The target is an anti-sigma factor antagonist from Verrucomicrobiota.

Target sequence: MTLTPTAHLTAPAELCAATARQWRDRLDHEIKAEHEEVCIDLSKTRFIDSSGLGVLLTLNKNLRSRGVSLKLLNPSTAVCQLIELTRLHRVFEIIHD

Starting nanobody, numbered sequentially along the chain: QVQLQESGGGLVQAGDSLRLSCTTSGSTSGINVMGWFRQAPGEEREFGASIFRDGELEYADSVKGRFTISRDNAKNTVYLQMNSLKAEDTAVYYCAAGDLEVSLFEEAYDYWGQGTQVTVSS

Predicted complex (target, then binder):
Amino acid sequence: MTLTPTAHLTAPAELCAATARQWRDRLDHEIKAEHEEVCIDLSKTRFIDSSGLGVLLTLNKNLRSRGVSLKLLNPSTAVCQLIELTRLHRVFEIIHD
Amino acid sequence: QVQLQESGGGLVQAGDSLRLSCTTSGSTSGINVMGWFRQAPGEEREFGASIFRDGELEYADSVKGRFTISRDNAKNTVYLQMNSLKAEDTAVYYCAAGDLEVSLFEEAYDYWGQGTQVTVSS
Repeated sequence: MTLTPTAHLTAPAELCAATARQWRDRLDHEIKAEHEEVCIDLSKTRFIDSSGLGVLLTLNKNLRSRGVSLKLLNPSTAVCQLIELTRLHRVFEIIHD
Repeated sequence: QVQLQESGGGLVQAGDSLRLSCTTSGSTSGINVMGWFRQAPGEEREFGASIFRDGELEYADSVKGRFTISRDNAKNTVYLQMNSLKAEDTAVYYCAAGDLEVSLFEEAYDYWGQGTQVTVSS
């Protein structure tokens, strides 16, 4: 078995109340105890609401308690603006390529 | 461990004032935000007000100008002064505390009180 230090997941087009449970289940299934870093690719996410942000915030707190970093990759301008309006830019590490 | 205890709820008439208290026991060194949420019957719990460690305040639009959050560090107590109460303010009010510098989301708060009922009759 090859140990992979980074988990990479592509977030769905919509992160909202209707999709939050399925997204939580994917995160729980794909992120393993041996991962030291988690990257969530937001480049295809067109819409996010407070439920979607809440899922990401819960993930961030759970990973912090384990010493695991979370990085949000390539959010759209609209998603970035929402993150800033809700003060979550103070919490999330956002990476633009 | 941190434990939160609310007090000061009760039955009042529209236009009255109430002051809620939230006393923290245990270590507070990891707490960067304290806040009040409320939940009306059949509704989801909603943000009301918060105070950050540096003293910055945040209020929901529905309570701005009527509610004031404040803190007495010597007593480890946060207060919610509620003025000009309306029937729609009827709810269970919850005190919460968290280690993040974010206030609007329930997910930012790690510790919750049991809640205190506020009922505003018209």

Nothing here was measured in an experiment: the structures and the effects on binding are all computational predictions.

Q: How does L104N, in the nanobody's CDR3 loop, compare with the starting design?

A: Predicted affinity is lower. L104 only grazes the target's T86, and the polar asparagine finds no lasting partner. Nearby, the binder's L100 loses its contact with target L57, so the leucine may help shape the loop more than it grips the target. The starting design remains the current lead.

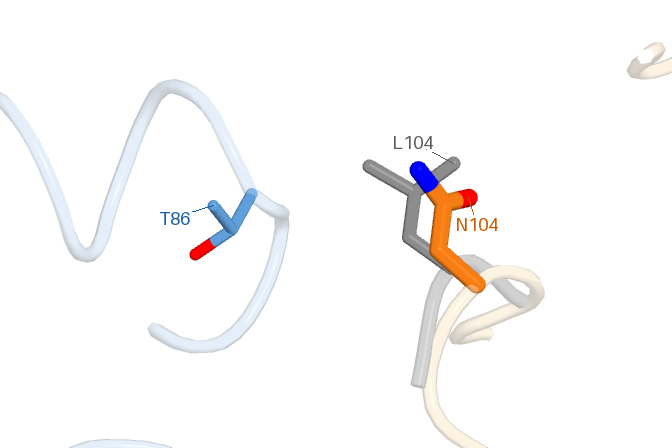
L104N beside target T86, with the old side chain in gray, the new one in orange and target residues in blue. These views use one predicted model apiece and draw its polar contacts as dashes; a bond that most other predictions lack is treated as absent in the text.

Q: What happens with V102L, also in CDR3?

A: This mutation is expected to hurt badly. V102 rests against the target's L88, whereas the mutant cannot be placed on the target with confidence. Both side chains are hydrophobic, which suggests that the trouble lies in fit: leucine is longer and branches farther from the backbone.

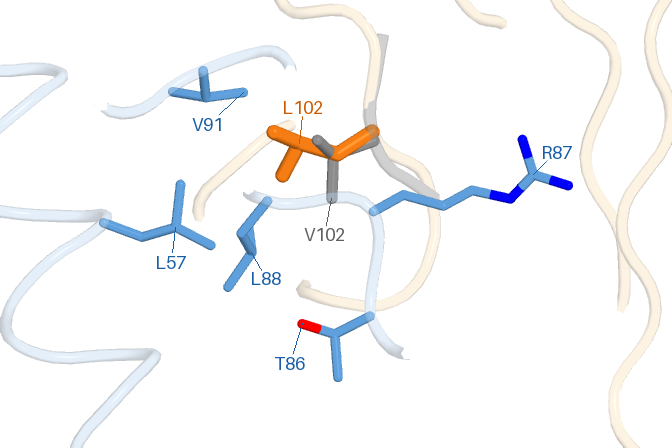
V102L with target L57, T86, R87, L88 and V91.

Q: What does the CDR3 mutation L100I do?

A: Predicted affinity is about the same. L100 lies against the target's L57 and K61, while isoleucine meets target V91 instead, and the binder's E101 gains a salt bridge to target R90. One set of contacts seems to be traded for another of similar worth. The current lead keeps its leucine.

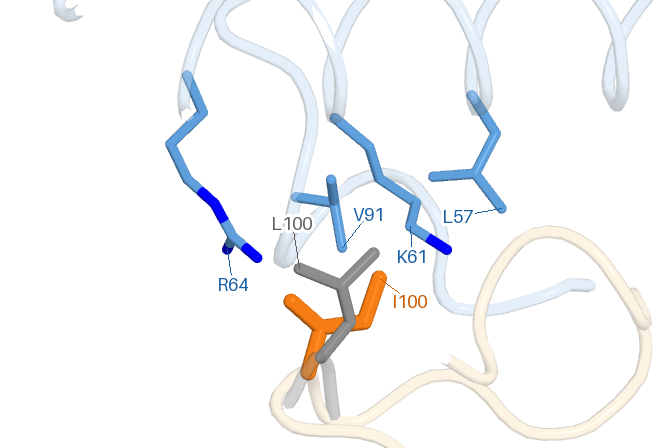
L100I with target L57, K61, R64 and V91.

Q: How does D110R, near the end of CDR3, fare?

A: It is predicted to be severely damaging. D110 forms a salt bridge with K61 on a target helix, and with arginine there the modelled complex becomes unreliable. The likely cause is that an attraction has been replaced by two positive charges facing each other.

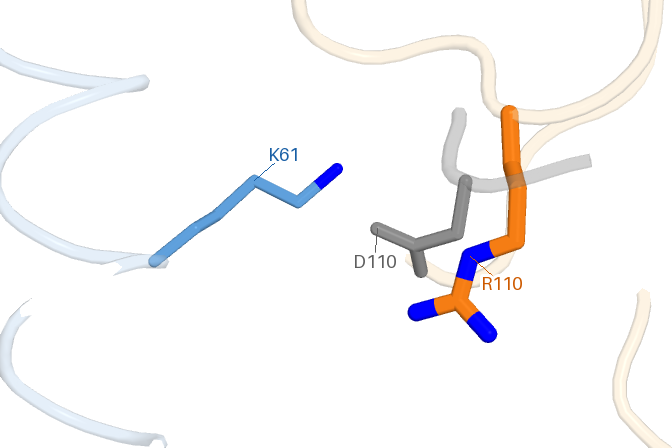
D110R and target K61.

Q: What is the effect of A108V in CDR3?

A: The mutation is expected to hurt. A108 makes only glancing contact with the target's L57 and K61, and the valine mutant has no well-defined position on the target. A light contact need not mean spare room, and two extra methyl groups may crowd the loop or the helix facing it.

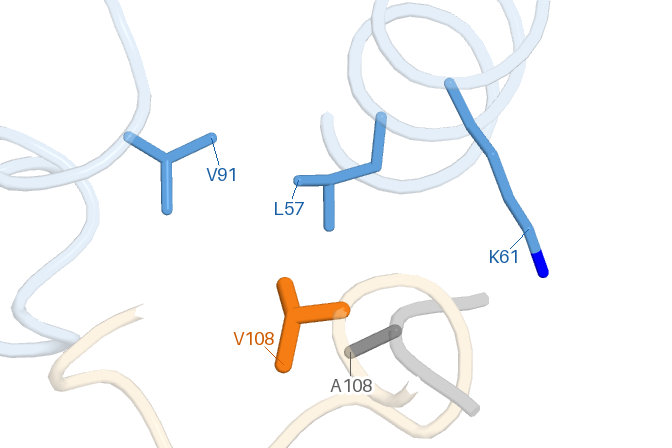
A108V with target L57, K61 and V91.

Q: What comes of D99K, toward the start of CDR3?

A: It is predicted to be tolerated, with no clear gain or loss. D99 makes a salt bridge with the target's R64, and lysine keeps no steady contact. That pair apparently contributes little, perhaps because a flexible lysine can turn away into water. Salt bridges that look alike in a model can differ greatly in value. The current lead retains D99.

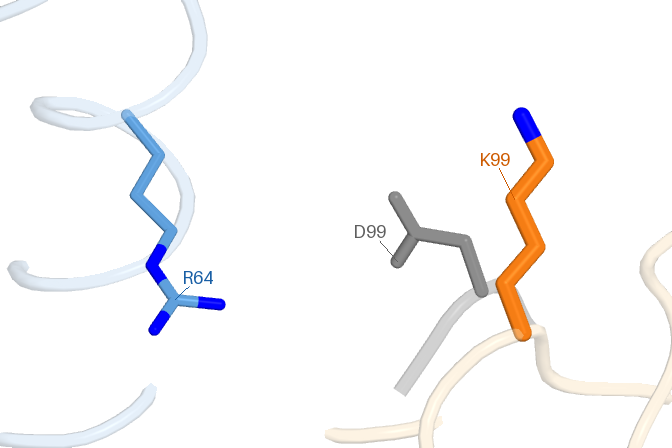
D99K and target R64.

Q: How does the design respond to F105K in CDR3?

A: Predicted affinity is far lower. The F105 ring sits among the target's S50, L53, L57, T86 and L88, a largely hydrophobic patch formed by helical residues. With lysine, no trustworthy binding arrangement emerges. Burying a charge among leucines is costly, which probably accounts for the loss.

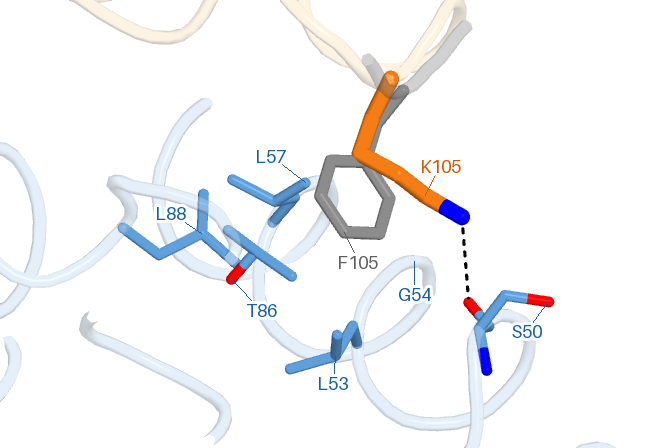
F105K with target S50, L53, G54, L57, T86 and L88.

Q: What about Y109S, another CDR3 mutation?

A: This one is expected to hurt greatly. Y109 merely brushes the target's K61, yet the serine mutant's placement is uncertain. So faint a contact does not explain the result. The tyrosine's bulk may instead support the CDR3 conformation that presents its neighbours to the target.

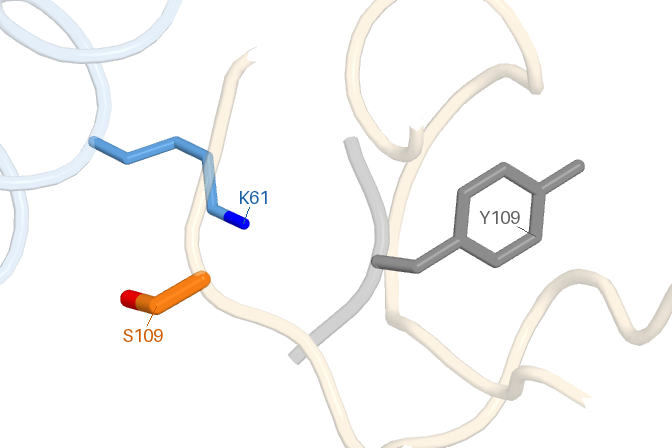
Y109S, overlaid on the current lead's pose, with target K61.

Q: Returning to binder position 102, what does V102S do?

A: It is predicted to be damaging, though less so than V102L. Serine is small and polar, a poor substitute for valine against the target's L88, and the model again fails to settle on a convincing complex. Together, the two mutants suggest that this site needs a side chain that is both hydrophobic and compact.

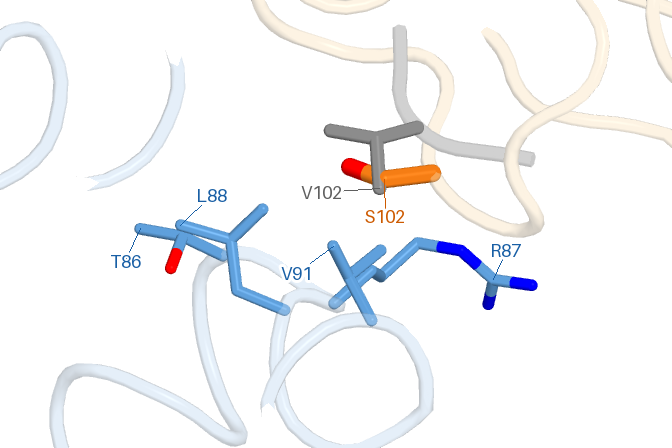
V102S with target T86, R87, L88 and V91.

Q: How does A108L compare with the current lead?

A: Its predicted affinity is much lower. Alanine lies just within reach of the target's L57 and K61, and substituting leucine leaves the docking in doubt. The penalty exceeds that for valine, as would be expected if space here is tight.

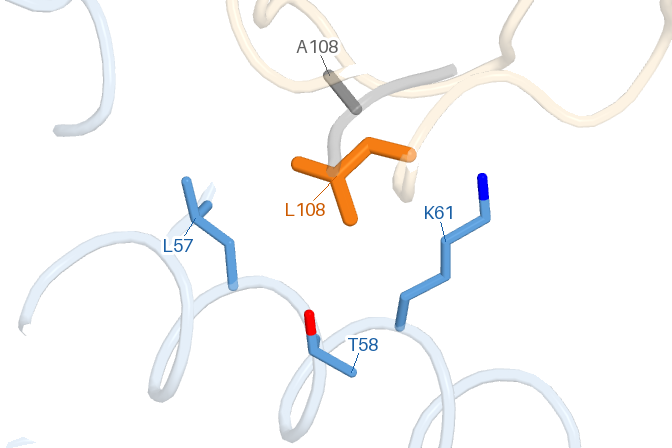
A108L with target L57, T58 and K61.

Q: What follows from Y109D?

A: The mutation is predicted to be highly damaging. Aspartate could in principle pair with the target's K61, which the tyrosine lightly touches, but no dependable complex is obtained. As with serine, losing a large, mostly nonpolar side chain may unsettle the loop, and a nearby opposite charge does not appear to compensate.

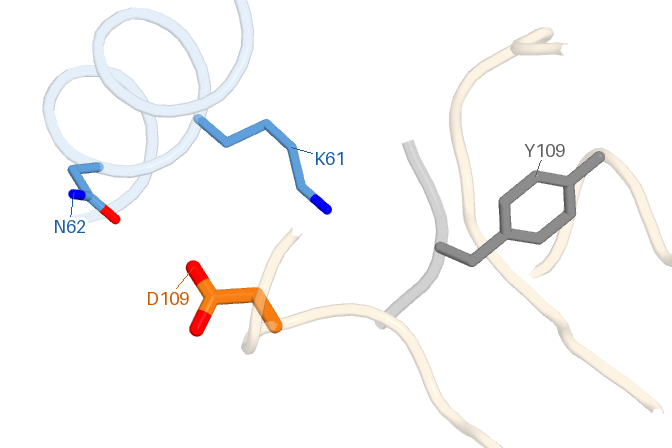
Y109D, overlaid on the current lead's pose, with target K61 and N62.

Q: And what does Y109I do at the same position?

A: It is predicted to be tolerated, leaving the design about level. Like tyrosine, isoleucine just skims the target's K61. Elsewhere, the binder's D54 gains a salt bridge to target R87, and its S103 settles against target T86 with a hydrogen bond between their backbones, while its L100 and E107 lose contact with target L57.

Hydrophobic bulk, rather than the ring or hydroxyl specifically, therefore seems to be what position 109 needs. With no net gain, Y109 stays in the current lead.

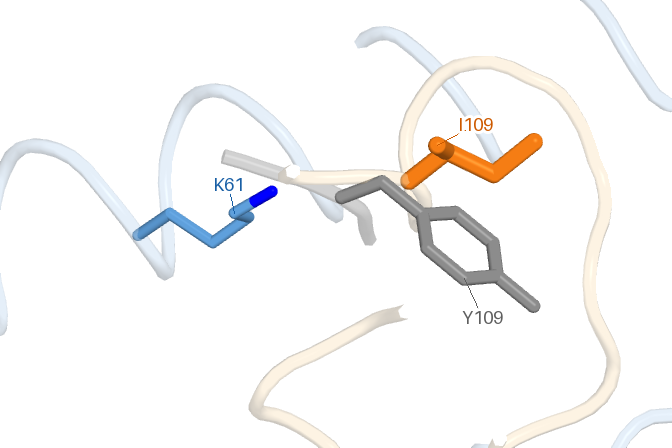
Y109I and target K61.

Q: What is the result of F105L?

A: Predicted affinity is essentially unchanged. Leucine keeps the phenylalanine's contacts with the target's S50, L53 and L88, but gives up those with L57 and T86. Set beside the lysine mutant, this suggests that the patch needs a sizeable hydrophobic group, which need not be aromatic. The mutation is not carried forward.

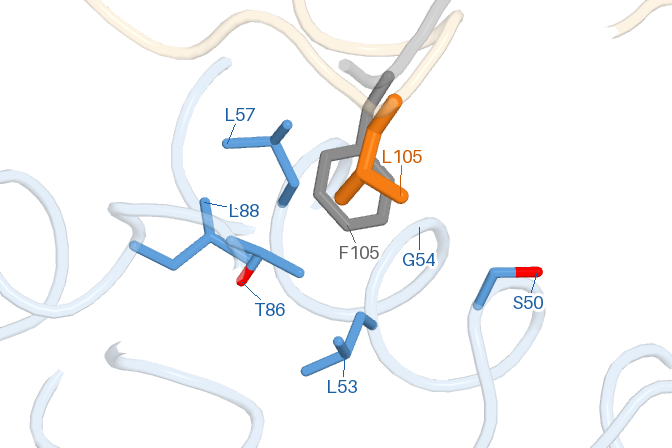
F105L with target S50, L53, G54, L57, T86 and L88.

Q: How does A108Q turn out?

A: It is expected to hurt substantially. With glutamine replacing the alanine beside the target's L57 and K61, the nanobody cannot be reliably positioned. Valine, leucine and glutamine differ in shape and polarity, but all are larger than alanine, making size the simplest common explanation.

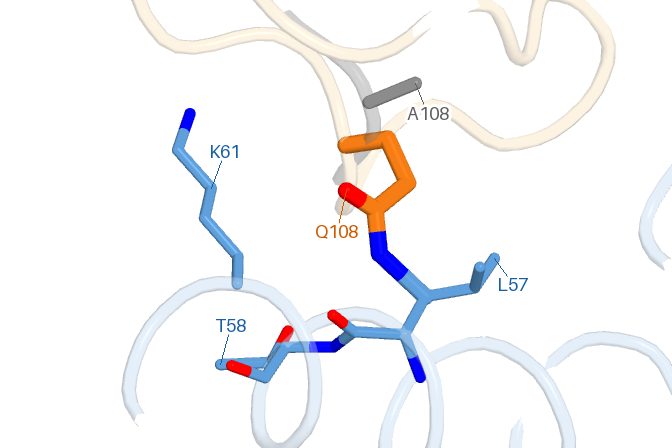
A108Q with target L57, T58 and K61.

Q: What does E101P, within CDR3, do to the design?

A: It is predicted to be advantageous. E101 only grazes the target's R90, whereas proline nestles against R90 and V91 and makes a hydrogen bond to R90 through its backbone. In CDR2, the binder's E56 switches its salt bridge from target R87 to R90, and F52 loses its contact with R87.

Proline offers a nonpolar ring and restricts the backbone, so it may hold the loop in a shape that suits this part of the target. That appears to be worth more than glutamate's negative charge, even beside an arginine. The E101P mutant becomes the current lead.

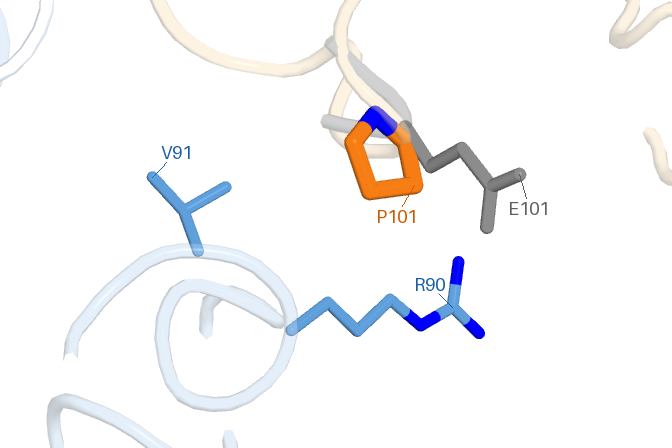
E101P with target R90 and V91.

Q: With P101 in place, what is the effect of F52L in CDR2?

A: This mutation is expected to help. Phenylalanine and leucine alike make only faint contact with the target's R90, so the position's own contacts do not explain the gain. In CDR3, L100 picks up a contact with target V91, while V102 loses one with target R87. The smaller side chain may let CDR3 settle differently. The current lead now carries F52L+E101P.

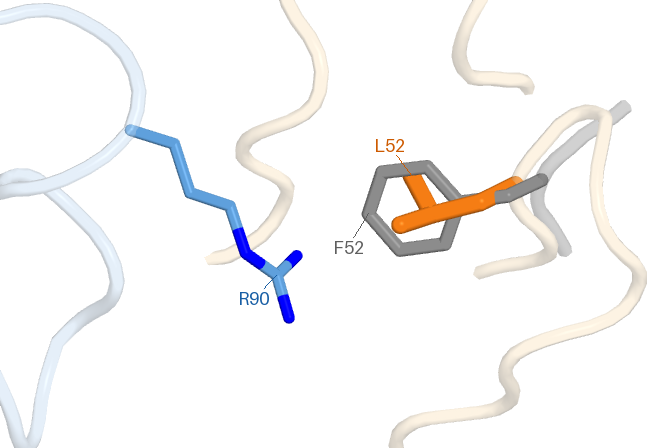
F52L and target R90.

Q: How does Y109R fare on this current lead?

A: Predicted affinity is sharply lower. The tyrosine still only brushes the target's K61, and the arginine mutant yields no credible placement. Repulsion from the target's K61 and R64 could contribute, but serine and aspartate were also heavily penalized. A broader reading is that this position needs hydrophobic bulk, which tyrosine and isoleucine supply.

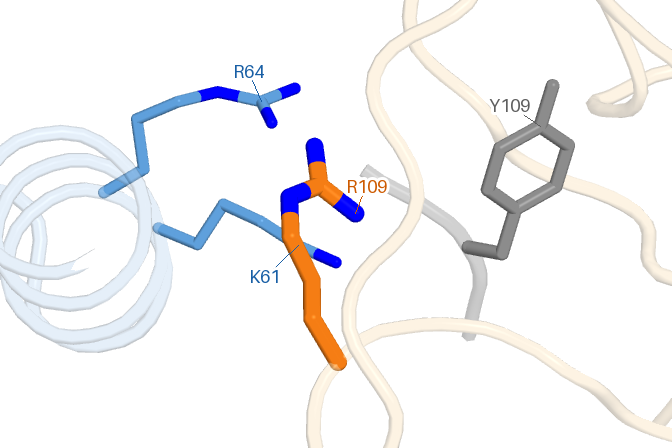
Y109R, overlaid on the current lead's pose, with target K61 and R64.

Q: What happens with F105P?

A: It is predicted to be very damaging. Proline still touches the target's L57 and L88, but loses the phenylalanine's contacts with S50, L53 and T86. The binder's L100 gains contact with target L57 and its V102 with target R87, while its E107 comes away from L57.

Proline probably reaches less far into the patch than phenylalanine or leucine, and may also distort the loop. The residue favored at position 101 is thus no general remedy, and F105 stays.

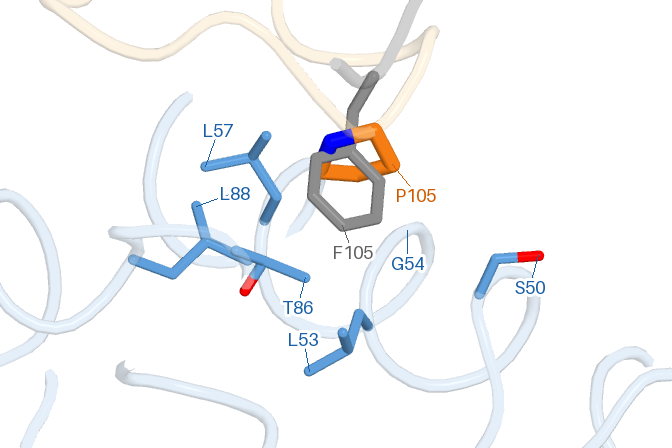
F105P with target S50, L53, G54, L57, T86 and L88.

The best design overall is F52L+E101P. Its predicted affinity is far higher than that of the starting nanobody, although its modelled interface is only moderately certain.

Final sequence: QVQLQESGGGLVQAGDSLRLSCTTSGSTSGINVMGWFRQAPGEEREFGASILRDGELEYADSVKGRFTISRDNAKNTVYLQMNSLKAEDTAVYYCAAGDLPVSLFEEAYDYWGQGTQVTVSS

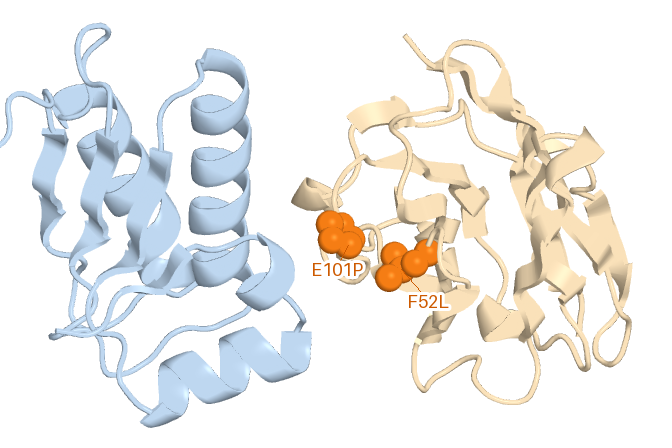
The whole final complex, with the target in pale blue, the binder in pale orange and the side chains that differ from the start as orange spheres.

The predictions favor a binder that uses CDR3 to cover the target's hydrophobic patch of L53, L57, L88 and V91. Binder position 105 needs a large nonpolar side chain, either phenylalanine or leucine. Position 102 favors a compact valine against target L88 and V91, and position 100 accepts leucine or isoleucine. Proline is favored at 101, beside target R90, and in that setting leucine is preferred to phenylalanine at 52.

Around this patch, the target presents positive charges. The binder's D110 pairs with target K61 and appears important, whereas the pairing of D99 with target R64 seems dispensable. In the final model, the binder's E56 forms salt bridges with target R87 and R90, and its E107 lies against target G54 and L57 with a backbone hydrogen bond to K61, though neither position was tested by mutation.

Residues that hardly touch the target matter too: the predictions favor leucine over asparagine at binder position 104, a small alanine at 108, and tyrosine or isoleucine at 109. They argue against lysine or proline at 105, a longer or polar side chain at 102, added bulk at 108, small polar or charged residues at 109, and a positive charge at 110 facing the target's K61.